Researcher: A leucine on a target loop, nestled between both chains of an antibody Fv, marks this site. The target is a dinitrogenase iron-molybdenum cofactor biosynthesis domain-containing protein.

Target sequence: MKVAISSTGEKVTDNVSEVFARCPYFVVAEIENEKIQTTEIIENKIANQLGQAGISAAQLMAEKDVKAVITKNVGPRALDVLNQFQIGVYTGEGGVEKVLQEFIDGKLKRIN

Starting Fv: VH: EVTLKESGPALVKPTQTLTLTCTFSGFSITTTFTIDGWIRQPPGKALEWLANIFWLDVKNYNPSLKNRLTISKDTSKNQVVLTMTNMDPVDTATYYCARYTVEEHVVWGQGTMVTVSS VL: DIQMTQSPSSLSASVGDRVTITCLASEDIDNDLAWYQQKPGKAPKLLIYAADKLESGVPSRFSGSGSGTDYTLTISSLQPEDFATYYCQQLDSTSITFGGGTKVEIK

Folding the sequences together gives this model.
Amino acid sequence: MKVAISSTGEKVTDNVSEVFARCPYFVVAEIENEKIQTTEIIENKIANQLGQAGISAAQLMAEKDVKAVITKNVGPRALDVLNQFQIGVYTGEGGVEKVLQEFIDGKLKRIN
Amino acid sequence: EVTLKESGPALVKPTQTLTLTCTFSGFSITTTFTIDGWIRQPPGKALEWLANIFWLDVKNYNPSLKNRLTISKDTSKNQVVLTMTNMDPVDTATYYCARYTVEEHVVWGQGTMVTVSS
Amino acid sequence: DIQMTQSPSSLSASVGDRVTITCLASEDIDNDLAWYQQKPGKAPKLLIYAADKLESGVPSRFSGSGSGTDYTLTISSLQPEDFATYYCQQLDSTSITFGGGTKVEIK
């Protein structure tokens, strides 16, 4: 399954971003058999969009076939669209790689 | 650079359905992350948003007008179409289309005046 | 939906004056606010996006500020070409809303 993390940087050693929709980067990880198989780094151009960033970011997750999102915070508009696409939303903070492992271990709170 | 042009009837009778078309032309660098929408402005009054459509076909409508509005894309004609049912004289306005992108932020059409009277 | 209260509805000013226009949102819009200038018979022109970011090609005498529910457009030294109507627009929700507009007239 694919999991996306809002990230402050390009590296899995960077931190989960304070925001979902306008985060600088998304880290998309493919998880299989409780292990991280691959990661893709997406520079988030939506961060500079005039508005409707929450809706656009949620659509990007659906386009990438993401099933779960890990972020520190998420706005209500993004959350509504993520729900519409049946994408789970989990809260996490600290290192991206750390929160990925916490997600795999079932330790992150799901908010939808 | 993309240009937008609204087209449709200048005069509509009460109870009729209005169909407006926004035609996109010019060189476009991207079709991803676009949001296309319609805004109207009655003479001497404020701008009022009507509807928008996202590049993945997610649609949003002004809640006070939702039952009267339909927005769609015709990608073969490079067009976005708005229909508005049960027109009334209070719907007399200039109707604009607009495109939101990450590169240009927003591009507006020139607007088209629609008068609703018997 | 989010209501935008824009004030004043009109003002008179002279060339060189500092002009301030305010918008109050009915709930926190997370800086998803744009400012537009509109001249008669023309489509609106984007001035400011994300509350405080100046659109390319817009003169630096225009500035935006604010956060949460309270937002302000400032014209530091009014020029003859700045006599127009100004609108704020929130773009945070699925239902976009505009302020009522502010007509800036020559005194």

Modeller: That leucine is L50. Nearby are Q52 and a helix carrying I55, S56, Q59 and E63. Unprefixed residues are the target's, while H: and L: mark the antibody's heavy and light chains, each numbered sequentially. All structures and binding effects here are computed rather than measured, so they may be mistaken. Each step is compared with the template, the best design so far.

Researcher: Is H:F54H, in CDR-H2, worth pursuing for binding?

Modeller: Not for binding, which is predicted to stay about the same, so the template stands. Phenylalanine lies against Q52, I55 and Q59, whereas histidine hydrogen-bonds to Q52. That polar contact may offset the lost packing, though contacts also shift elsewhere in both chains.

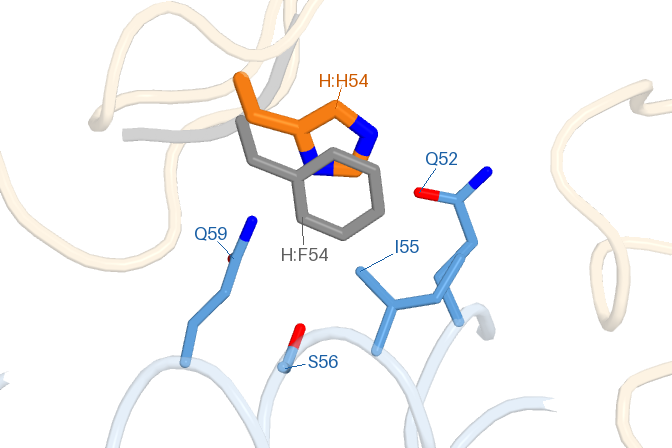
H:F54H beside Q52, I55, S56 and Q59, with the old side chain gray, the new one orange and target residues blue. Each close-up shows one of several predicted models, with close polar atoms joined by dashes; some don't hold up in repeat predictions, and the text doesn't count them.

Researcher: What's the effect of L:D92W, in CDR-L3?

Modeller: Positive, by prediction, and it becomes the template. The backbone hydrogen bond to R77 stays, while a salt bridge gives way to packing against that arginine. A broad aromatic face may suit R77, although H:W55 also gains a hydrogen bond to E63.

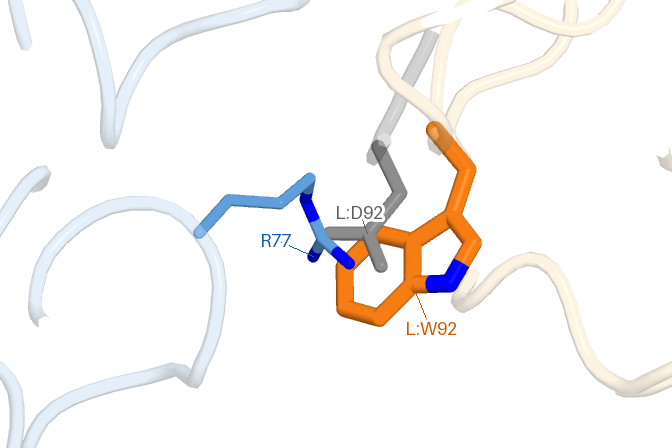
L:D92W beside the target's R77.

Researcher: Would you label H:W55S, in CDR-H2, a gain, a loss or neutral?

Modeller: A predicted loss, so tryptophan stays. It covers S56 and Q59 and hydrogen-bonds to E63. Serine only grazes Q59, and is probably too short to span this stretch of helix.

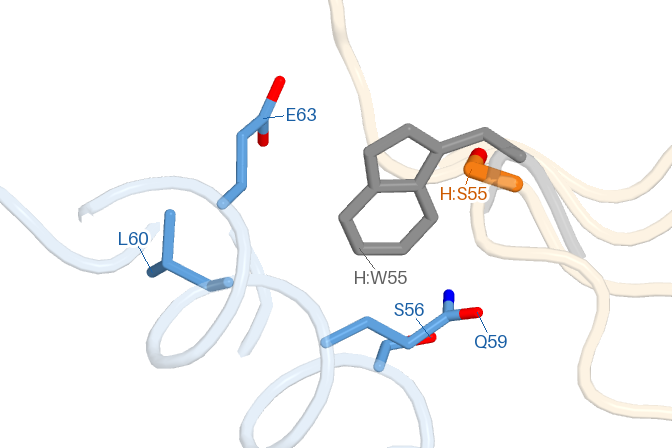
H:W55S with S56, Q59, L60 and E63.

Researcher: Is its neighbour, H:F54S, worth pursuing?

Modeller: No, it is predicted to bind far worse and is dropped. No reliable binding arrangement emerges, so serine's contacts are unknown. Since histidine is tolerated, I infer that the surface formed by Q52, I55 and Q59 needs a ring or similar bulk.

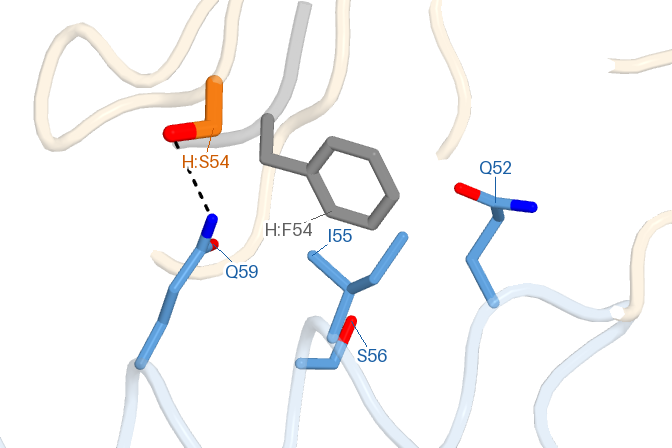
H:F54S with Q52, I55, S56 and Q59.

Researcher: What's the effect of H:Y100F, in CDR-H3?

Modeller: Neutral, as modelled, and tyrosine stays. Either ring rests against L50, suggesting that the hydroxyl adds little. The hydrogen bond from H:W55 to E63 disappears without evident cost.

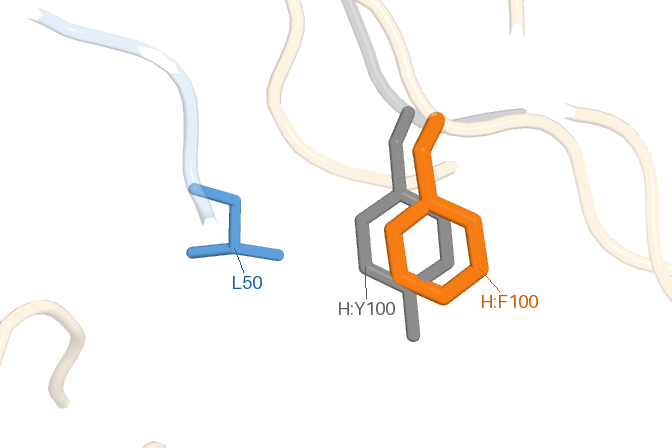
H:Y100F next to the target's L50.

Researcher: Gain, loss or neutral for H:V102P, also in CDR-H3?

Modeller: A computed gain, and it joins the template. Valine contacts K45 and Q49, while proline keeps only K45, so contacts don't explain the improvement. Proline restricts the backbone and may hold the loop in a favorable shape.

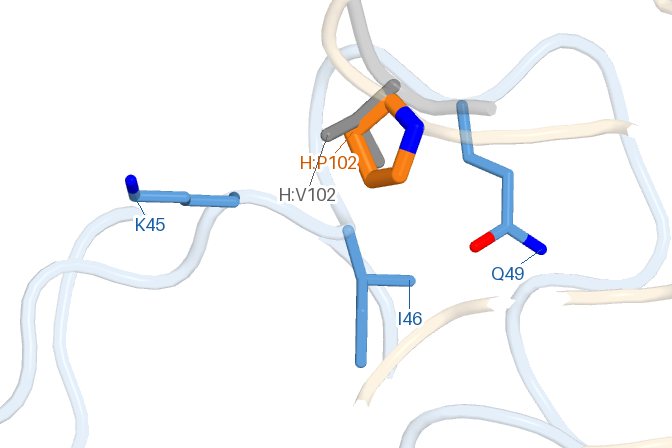
H:V102P near K45, I46 and Q49.

Researcher: Back in CDR-H2, is H:W55L worth taking further?

Modeller: No, expected binding is weaker, and tryptophan stays. Leucine merely brushes Q59 and E63, giving up the packing on S56 and Q59 and the hydrogen bond. Taken with serine, this suggests that the broad ring matters and hydrophobicity alone is insufficient.

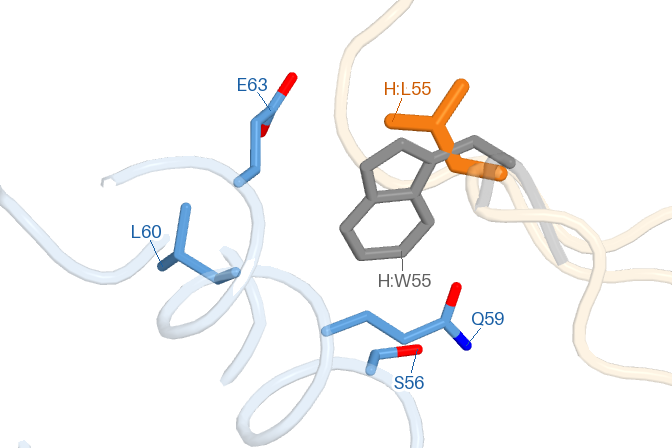
H:W55L with S56, Q59, L60 and E63.

Researcher: How would you sum up L:L91F, in CDR-L3?

Modeller: Neutral in the prediction, so leucine remains. Both residues bond backbone to backbone with Q52, which requires no particular side chain. Phenylalanine adds packing along L50, G51 and Q52 without apparent benefit.

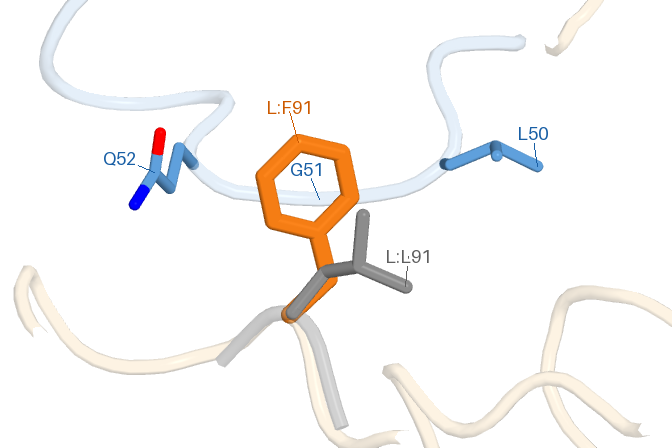
L:L91F beside L50, G51 and Q52.

Researcher: Which label fits H:P102L, in CDR-H3?

Modeller: Loss, as predicted, so proline is kept. Leucine retains K45 and reaches Q49, as valine does, but H:F33 loses contact with K45 and H:V106 with L50. Both alternatives trail proline, which fits a role for loop shape.

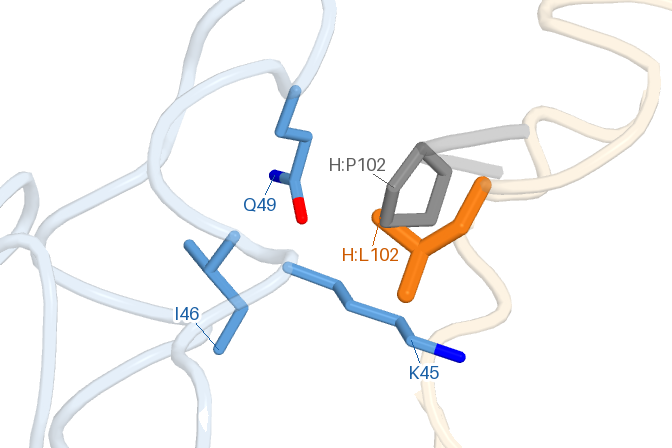
H:P102L near K45, I46 and Q49.

Researcher: Is H:L56A, in CDR-H2, worth pursuing?

Modeller: No, modelled binding is worse, and leucine stays. Alanine preserves the backbone hydrogen bond and packing with Q59 but no longer reaches E63. The longer side chain probably helps by covering more of the helix.

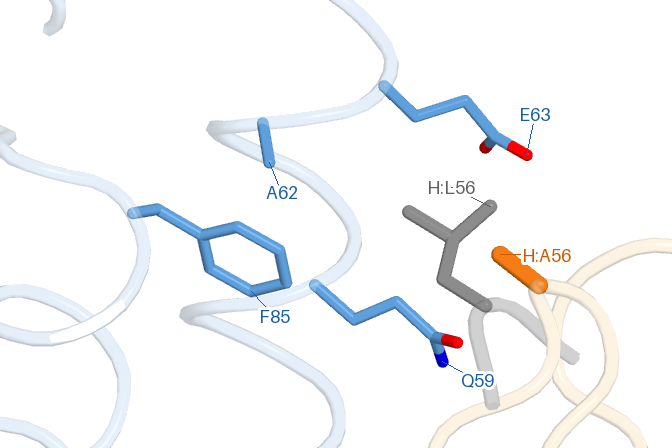
H:L56A with Q59, A62, E63 and F85.

Researcher: And the effect of the adjacent substitution, H:D57A?

Modeller: Neutral, by prediction, leaving the template as it is. Aspartate and alanine both just skim Q59, so the charge seems to matter little here.

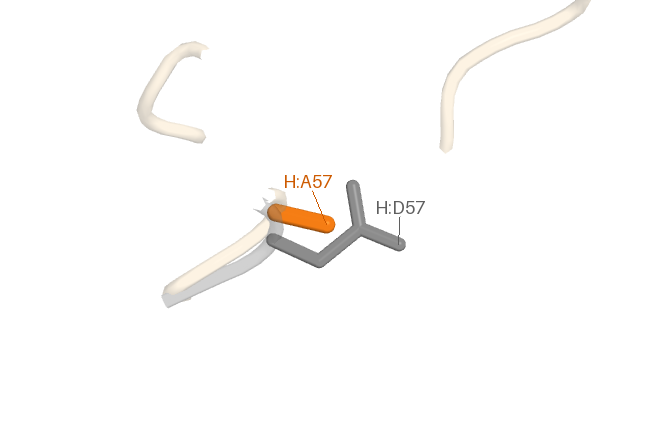
H:D57A, with no target residue close enough to be drawn.

Researcher: How do you label H:T32R in CDR-H1 together with H:L56H in CDR-H2?

Modeller: A large predicted loss, and neither is kept. Threonine rests against E63 and hydrogen-bonds to it. Arginine forms a salt bridge there but brings its positive charge near K64. Histidine keeps leucine's contacts with Q59 and E63, though it is more polar. Charge repulsion or a poorer histidine fit could be responsible, and this step cannot separate them.

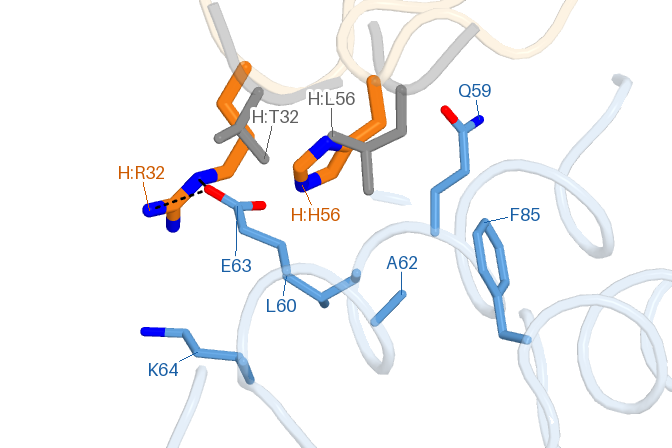
H:T32R and H:L56H with Q59, E63, K64 and nearby target residues.

Researcher: Does H:N60Q, in CDR-H2, merit pursuing?

Modeller: Not for binding, which is expected to be about unchanged, so asparagine stays. It sits at the fringe of Q52 and I55, while the longer glutamine hydrogen-bonds to Q52. That bond may only repay the cost of displacing water.

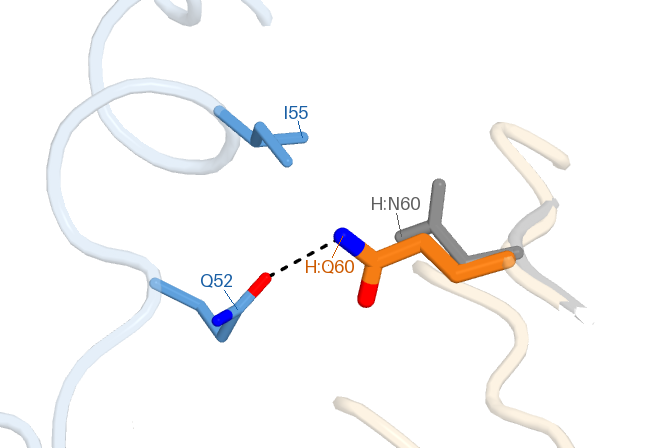
H:N60Q beside Q52 and I55.

Researcher: What's the combined effect of H:F33G in CDR-H1 and L:D32E in CDR-L1?

Modeller: Positive, as computed, and both enter the template. Glycine gives up phenylalanine's packing against K45, I46 and L60 and scarcely reaches Q49. Glutamate keeps aspartate's salt bridge to R22. The contacts don't explain the gain. A freer loop or a better-placed charge might, but neither substitution can be credited alone.

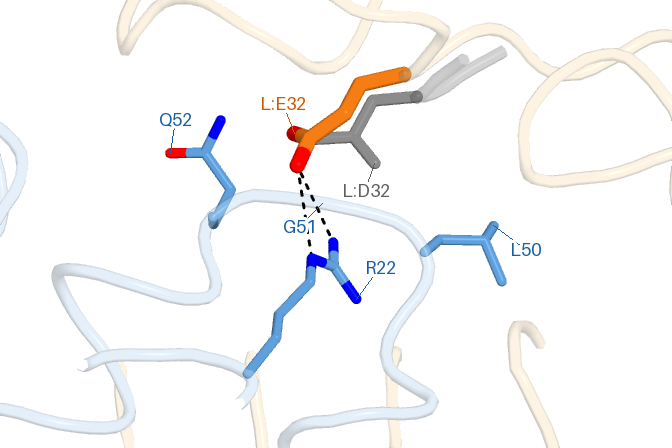
L:D32E with R22, L50, G51 and Q52.

Researcher: Gain, loss or neutral for H:D36V, in CDR-H1?

Modeller: A predicted gain, and it is carried forward. Neither residue makes lasting contact with the target, and neighbouring H:I35 loses its packing against Q52, so contacts offer no explanation. Replacing a charge with a hydrophobic side chain may help the antibody's own packing.

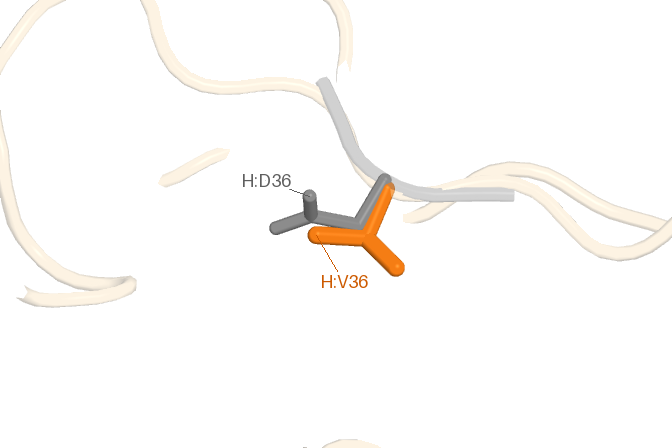
H:D36V, with no target residue near enough to appear.

Researcher: Which design ranks highest overall?

Modeller: The one combining H:F33G, H:D36V, H:V102P, L:D32E and L:D92W. It is predicted to bind far better than the start, with a confidently modelled interface.

Its sequence: VH: EVTLKESGPALVKPTQTLTLTCTFSGFSITTTGTIVGWIRQPPGKALEWLANIFWLDVKNYNPSLKNRLTISKDTSKNQVVLTMTNMDPVDTATYYCARYTPEEHVVWGQGTMVTVSS VL: DIQMTQSPSSLSASVGDRVTITCLASEDIDNELAWYQQKPGKAPKLLIYAADKLESGVPSRFSGSGSGTDYTLTISSLQPEDFATYYCQQLWSTSITFGGGTKVEIK

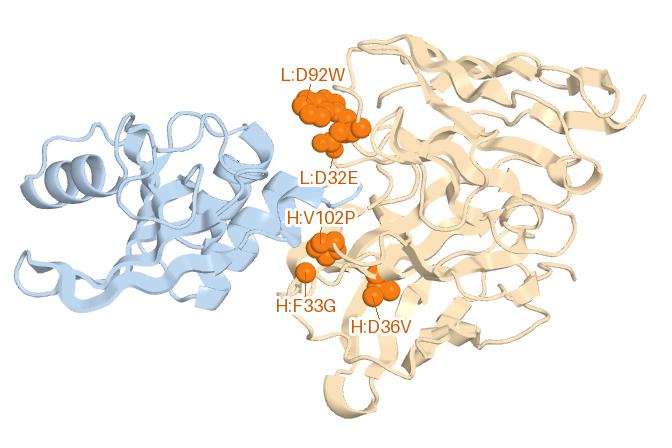
The whole final complex, with the target pale blue, the binder pale orange and side chains that differ from the start as orange spheres.

Researcher: So what does this target want from a binder?

Modeller: Along the helix from I55 to E63, the predictions favor bulk: a ring at H:54, tryptophan at H:55 and leucine at H:56, with H:T32 hydrogen-bonding to E63. L50 sits among the aromatic and aliphatic side chains of H:Y100, H:H105, H:V106, L:L46 and L:Y49, and phenylalanine serves about equally at H:100. Q52 takes hydrogen bonds from the CDR-L3 backbone, and R22 pairs with an acid at L:32.

They also favor proline at H:102, valine over aspartate at H:36, and tryptophan over aspartate at L:92, although only its backbone bond to R77 persists in the final model. They argue against shrinking H:54 to serine, trimming H:55 or H:56, returning H:102 to a branched aliphatic residue, or pairing arginine at H:32 with histidine at H:56. Extra contacts around Q52 from H:60 or L:91 bring no predicted advantage.